Researcher: This site on an NAD(FAD)-dependent dehydrogenase sets greasy side chains beside charged ones and exposed strand backbone. How does a 70-residue minibinder cover the first while giving the polar groups partners to replace water?

The target sequence is MKRKMTCISCPLGCQLEVEVGDNIKVSGNKCKRGEEYAKNEITNPKRIITSTVKVLGGDRPLVSVKTDKEVPKGLIFEIMKEINKAEAVAPIEIGDVIIENVLETGANVVATSKVLKAGTL

The starting binder is SLRERFEELERTSEEFREAVEEFEEFGEYEEFLKKFSSEEAMEKAFDNAMENGSVDMLGILYNIYRKLNS

Predicted complex (target, then binder):
Amino acid sequence: MKRKMTCISCPLGCQLEVEVGDNIKVSGNKCKRGEEYAKNEITNPKRIITSTVKVLGGDRPLVSVKTDKEVPKGLIFEIMKEINKAEAVAPIEIGDVIIENVLETGANVVATSKVLKAGTL
Amino acid sequence: SLRERFEELERTSEEFREAVEEFEEFGEYEEFLKKFSSEEAMEKAFDNAMENGSVDMLGILYNIYRKLNS
């Protein structure tokens, strides 16, 4: 299998080609960092998680959230379980931390929408 | 509608179709089905996934959505 990706490790933005078989082969990199980036993406993919959290006392029942940095793809299921258990109390502002350092990933779960306290117009 | 948006992704995006296949297990977990049984919850998560360019999350959400609407 071959994948194309752009190296983000430096400002050169090398266009990489990664061939995955029994071994991982990288070409198009101009420095060692490009090779390491490509191998890491194949072996340790990371993603942003998006979900919602229950809001107590809010003008709506849910607040949208996301992780504020990428987390290991293999942890998505477990992180979503943690988000599912969480609750937030209105009012909520964009950027409010709902879960700090979720599952020791270094990522926070933060609000992406505002929720007013119930009864405000 | 949310159905139309998922159907468009399924028709036009091979990456989305691959994510749907990869993450089938997410539709089998009852706690996620309960969490996203609200259309508001699903729409908000969908919009965030689109904004962040997270095709994997879109595939996860579709697996949950399909089970809720099967």

Modeller: Every statement about binding here rests on computed structures and outcomes, not on experiment. At the start, binder F26, Y29, F32, M57 and I60 gather around a helical patch on the target that includes F77 and M80. Binder K35, K44 and N48 lie along the target's strands, while binder D56 forms salt bridges with target R47 and K73. Each variant is compared with the baseline, the best design up to that point.

Researcher: What does A to L at position 49, in binder helix 4, do?

Modeller: It is predicted to bind worse. Alanine only grazes target T50, and with leucine the binder has no reliable placement. The larger side chain may not fit so near the strand.

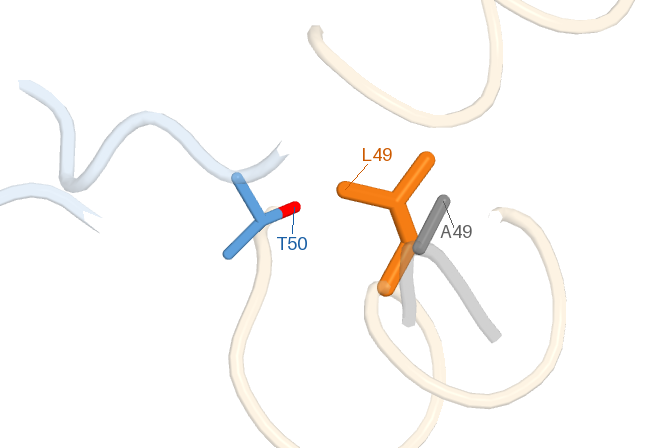
A to L at position 49 is shown near target T50, with the old side chain gray, the new one orange and target residues blue. These views use one predicted model apiece and draw its polar contacts as dashes; only those that persist from model to model count as bonds in the text.

Researcher: And S to D at position 54, in the loop after that helix?

Modeller: The calculation favors it, and D54 enters the baseline. Serine hydrogen-bonds to the backbone of target I48. Aspartate instead rests against target T50 and bonds to both its backbone and its side chain. A carboxylate can accept hydrogen bonds from an amide and a hydroxyl together, which plausibly outweighs losses elsewhere, including the backbone bond from binder A45 to T50.

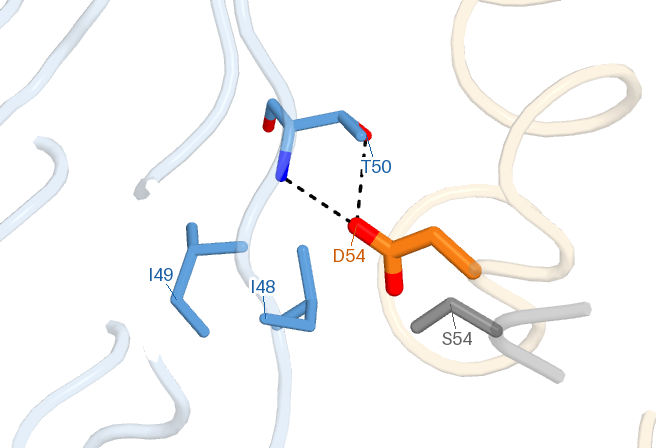
S to D at position 54 is shown with target I48, I49 and T50.

Researcher: What about A to M at position 49?

Modeller: That variant is far less likely to bind, by the model. Methionine still only brushes target T50, while binder N48 loses its hydrogen bonds to target V65 and T112. A new salt bridge from binder E28 to target K81 does not compensate. Taken with leucine, this suggests that bulk here disturbs the helix's seating.

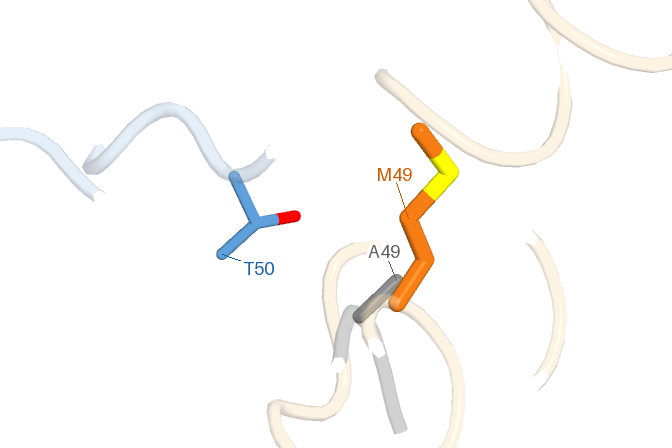
A to M at position 49 appears beside target T50.

Researcher: How does K to L at position 35, in helix 3, fare?

Modeller: Predicted binding is about the same, so the baseline keeps lysine. Lysine touches target T52 and hydrogen-bonds to its backbone. Leucine leans on target N84 instead, and binder K44 picks up contact with T52. The exchanges appear to cancel.

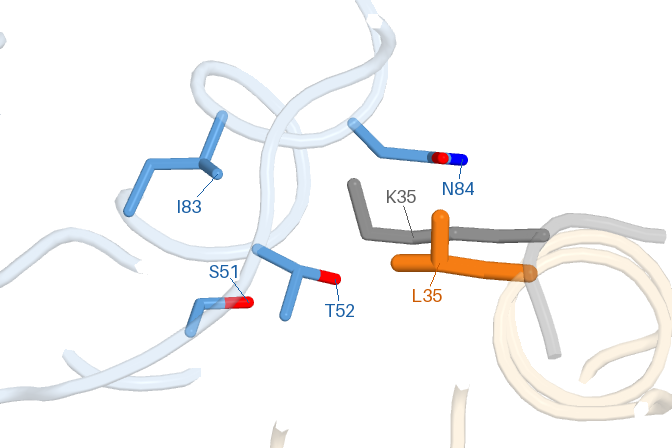
K to L at position 35 is drawn with target S51, T52, I83 and N84.

Researcher: And E to H at position 31, in the same helix?

Modeller: It is expected to hurt greatly. Glutamate hydrogen-bonds to target N84, whereas the histidine variant cannot be placed with confidence. Glutamate's reach or charge may matter, but the contacts cannot say which.

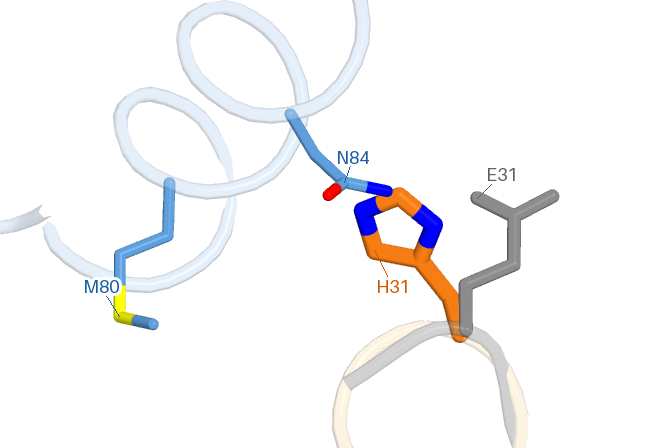
E to H at position 31 is laid onto the earlier design's pose, with target M80 and N84.

Researcher: What happens with N to R at position 48, in helix 4?

Modeller: The calculation strongly disfavors it. Asparagine hydrogen-bonds to the backbone of target S51 and V65, and to T112. Arginine merely skims target S64 and T112, and binder D54 loses part of its hold on target T50. A short amide that both donates and accepts seems to suit this spot better than a long cation.

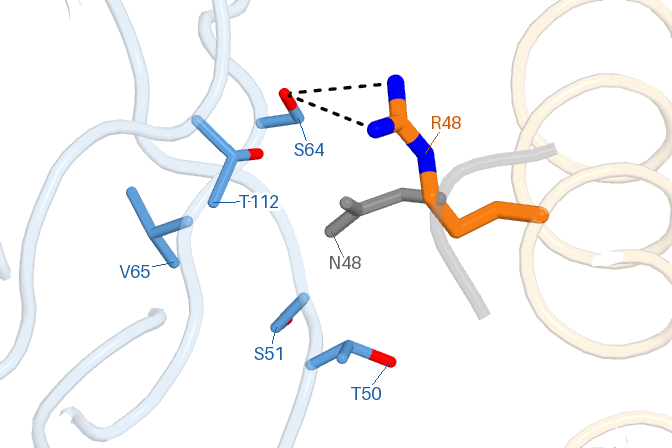
N to R at position 48 is shown among target T50, S51, S64, V65 and T112.

Researcher: What about F to M at position 32, in helix 3?

Modeller: This is predicted to bind much worse. The ring lies across target M80, K81 and N84, and methionine retains only M80. Both side chains are hydrophobic, so the ring's broad, rigid face is probably what is missed.

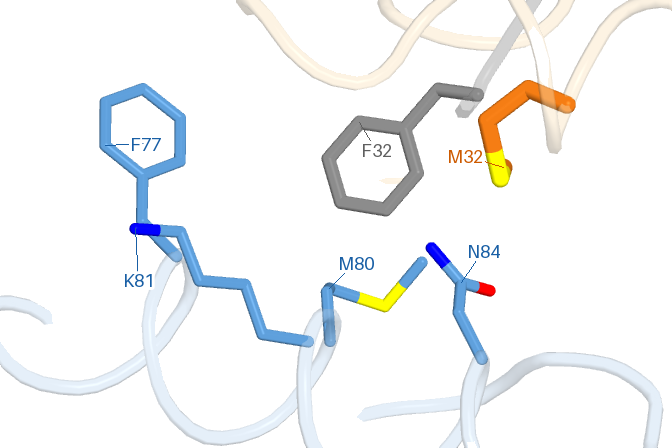
F to M at position 32 appears with target F77, M80, K81 and N84.

Researcher: And M to Y at position 57, in helix 5?

Modeller: It is expected to reduce affinity sharply. Tyrosine keeps methionine's contact with target M80 and adds T50 and S51, but binder N48 loses its bonds to target V65 and T112. The ring may win its extra contact by displacing the nearby polar network.

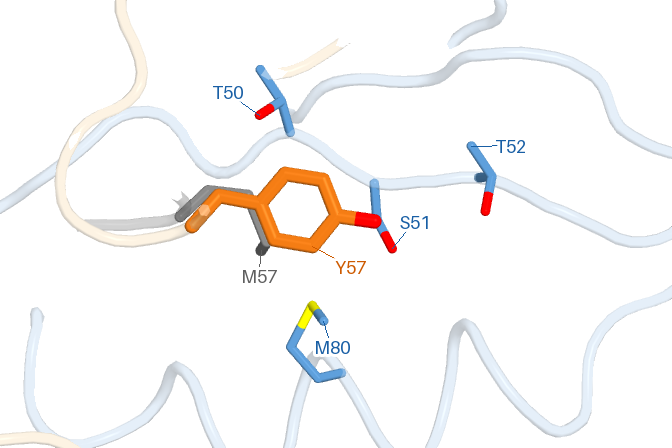
M to Y at position 57 is drawn with target T50, S51, T52 and M80.

Researcher: How does N to E at position 48 compare?

Modeller: It is less likely to bind than the baseline, by the model. Glutamate stays against target S64 but makes none of asparagine's hydrogen bonds. Since neither charge substitutes well, the amide's length and bonding pattern look important.

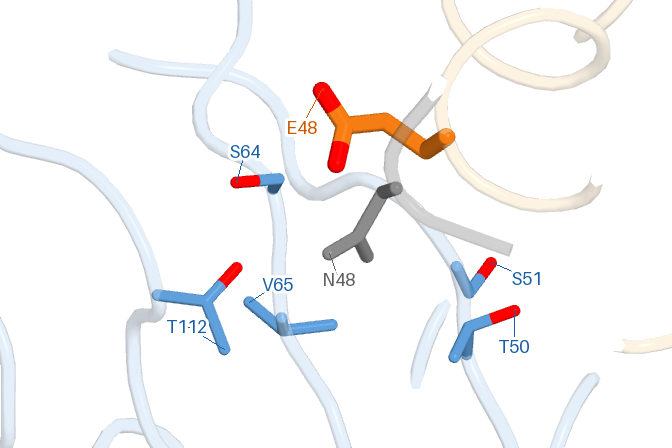
N to E at position 48 is shown among target T50, S51, S64, V65 and T112.

Researcher: What does D to Q at position 56, in helix 5, do?

Modeller: That substitution is heavily disfavored by the calculation. Aspartate pairs with target R47 and K73 and touches I76, while glutamine leaves the binding arrangement uncertain. The likely cost is the loss of negative charge between these basic residues.

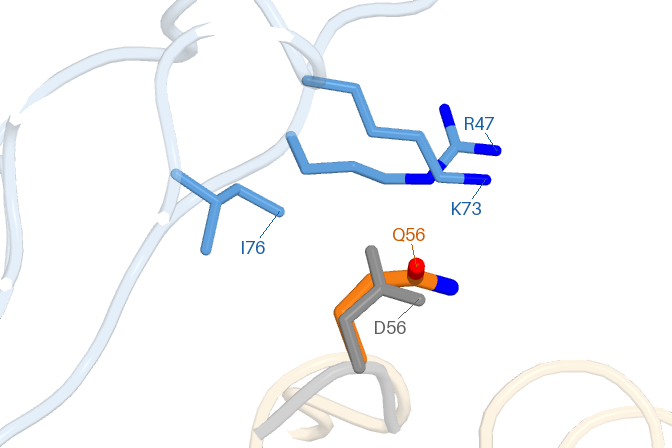
D to Q at position 56 appears with target R47, K73 and I76.

Researcher: And F to L at position 32?

Modeller: Leucine is expected to hurt badly. It makes only glancing contact with target M80 and N84, where phenylalanine sits against both and K81. A shorter, branched side chain apparently cannot cover the same surface.

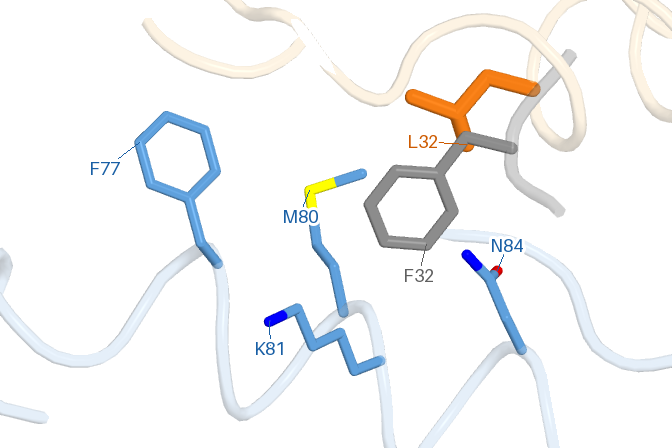
F to L at position 32 is drawn with target F77, M80, K81 and N84.

Researcher: What about D to L at position 54, in the loop?

Modeller: The variant is predicted to bind far worse. Leucine's side chain cannot make aspartate's hydrogen bonds to target T50, and no dependable complex emerges. Both serine and aspartate bond to target backbone, which suggests a polar role for this position.

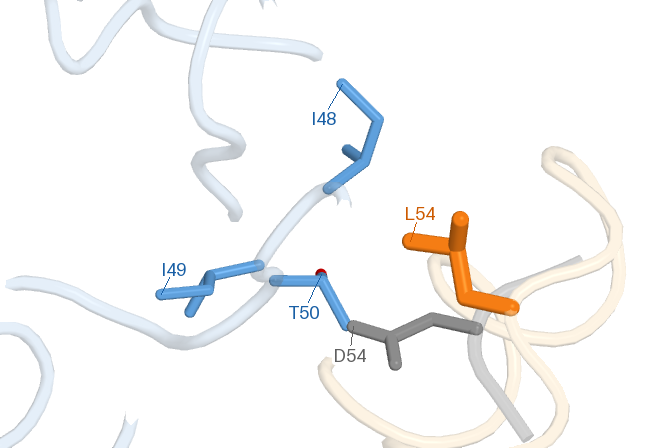
D to L at position 54 is shown with target I48, I49 and T50.

Researcher: And F to A at position 32?

Modeller: By the model, it is much less likely to bind. Alanine removes the ring that meets target M80, K81 and N84, and the binder finds no convincing position. A methyl group presumably leaves too much space unfilled.

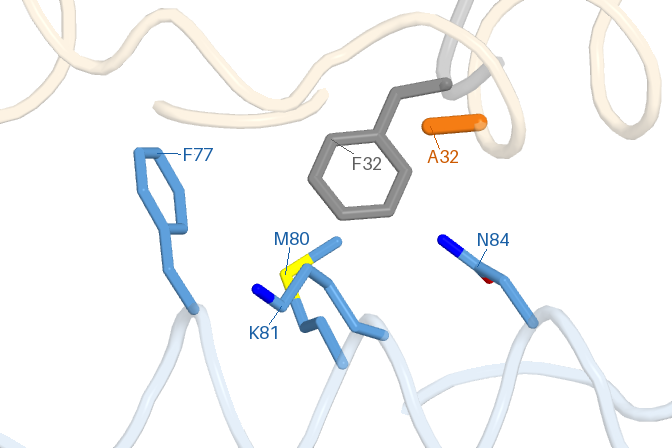
F to A at position 32 appears with target F77, M80, K81 and N84.

Researcher: How does K to R at position 35 fare?

Modeller: It is expected to enhance affinity greatly, and R35 joins D54 in the baseline. Arginine keeps the bond to the backbone of target T52, adds bonds to the backbone and side chain of N84, and lies against L62. Its guanidinium can donate in several directions, probably tying the target's strand and helix to the binder as neither lysine nor leucine does. Binder K44 also no longer sits close to the like charge of target R60.

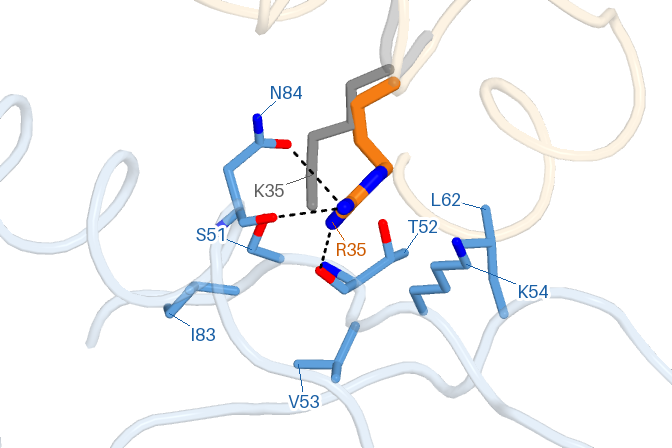
K to R at position 35 is drawn with target residues including T52, L62 and N84.

Researcher: What does F to Y at position 32 do on that baseline?

Modeller: The calculation disfavors it. Phenylalanine now contacts target F77, M80 and K81. Tyrosine hydrogen-bonds to the backbone of M80 and K81 but leaves F77. Binder I60 also loses target M80, and binder K44 loses target T52 and L62. Accommodating the hydroxyl seems to cost more in fit than its bonds return.

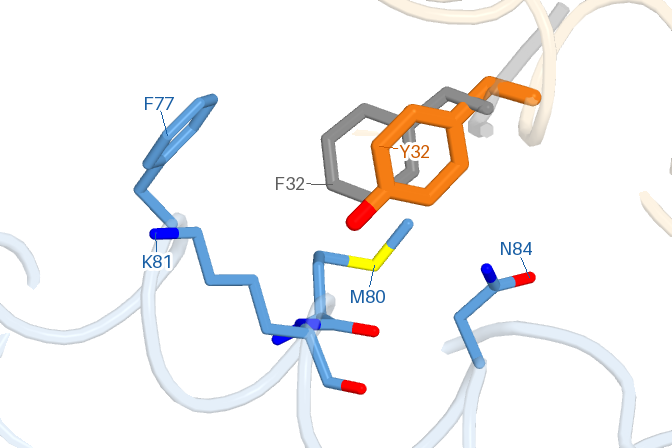
F to Y at position 32 is shown with target F77, M80, K81 and N84.

Researcher: And F to Y at position 23, in helix 2?

Modeller: Expected affinity is essentially unchanged, and phenylalanine stays. Tyrosine touches target K73 and I76 more lightly, while binder F36 gains contact with target M80 and binder R35 loses target L62. These shifts may offset one another.

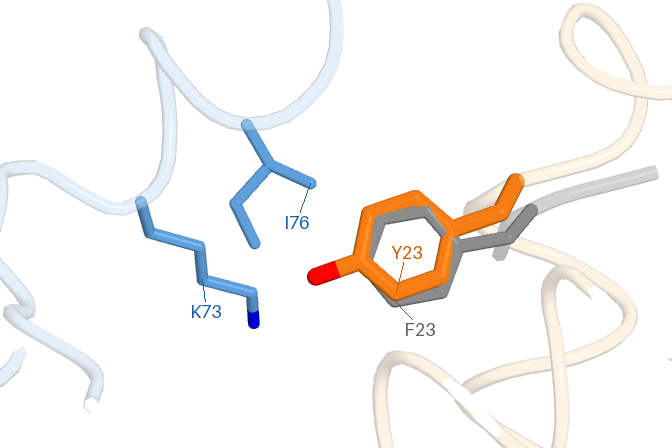
F to Y at position 23 appears beside target K73 and I76.

Researcher: What about F to T at position 36, in helix 3?

Modeller: Much worse binding is predicted. Phenylalanine only skirts target S51, T52 and M80, and threonine has no lasting contact, so direct interactions explain little. However, binder F32 loses target F77 and K81, and binder K44 again approaches target R60. The ring may brace the binder so that its neighbours line up.

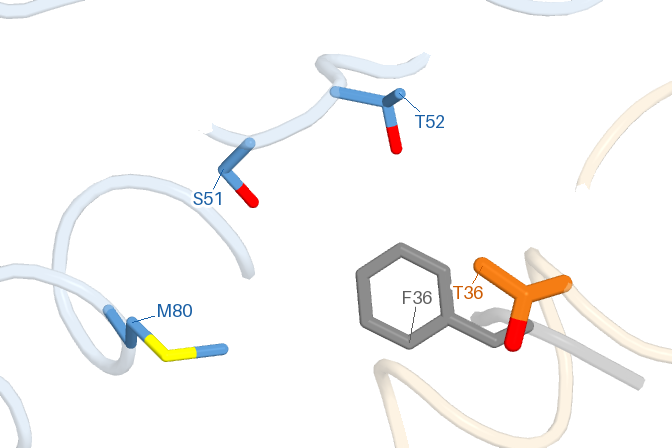
F to T at position 36 is drawn with target S51, T52 and M80.

Researcher: And K to L at position 44, in helix 4?

Modeller: This is expected to help, and L44 is carried forward. Leucine keeps lysine's contacts with target T52, L62 and S64 and adds V63, although binder F32 loses target K81. A compact hydrophobic group probably suits this strand surface, and it brings no positive charge toward target R60.

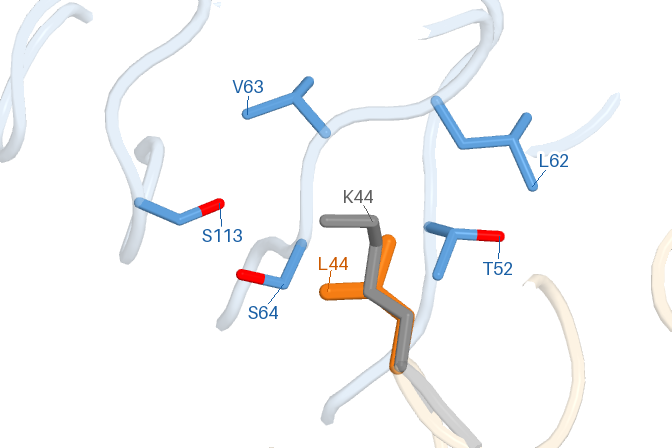
K to L at position 44 is shown with target T52, L62, V63, S64 and S113.

Researcher: Which design is best overall?

Modeller: The one combining S to D at position 54, K to R at position 35 and K to L at position 44. It is predicted to bind far better than the start, with a confidently modelled interface.

Its sequence is SLRERFEELERTSEEFREAVEEFEEFGEYEEFLKRFSSEEAMELAFDNAMENGDVDMLGILYNIYRKLNS

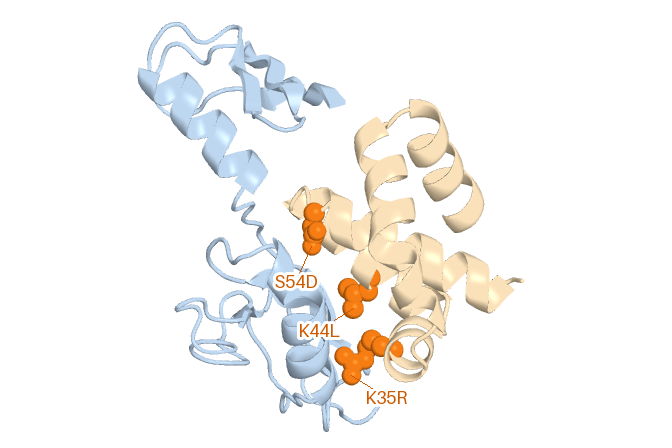
The final complex is shown with the target pale blue, the binder pale orange and side chains that differ from the start as orange spheres.

Researcher: So what does this target want from a binder?

Modeller: The predictions favor hydrophobic cover over target I76, F77 and M80, supplied by binder F23, F26, Y29, F32, M57 and I60. At position 32, phenylalanine is preferred to methionine, leucine, alanine and tyrosine. Binder F36 seems to give support despite little direct contact.

Along the strands, they favor polar side chains that reach target backbone: aspartate at binder position 54 for T50, asparagine at 48 for V65, and arginine at 35 spanning T52 and the helical N84. Leucine suits binder position 44, against target L62 and V63. They also favor keeping aspartate at binder position 56, opposite target R47, and glutamate at 31.

They argue against bulk at binder position 49, tyrosine at 57, long charged side chains at 48, a hydrophobic residue at 54 and loss of charge at 56. Added contact tends to be favored only when the neighbouring hydrogen bonds and hydrophobic fit largely survive it.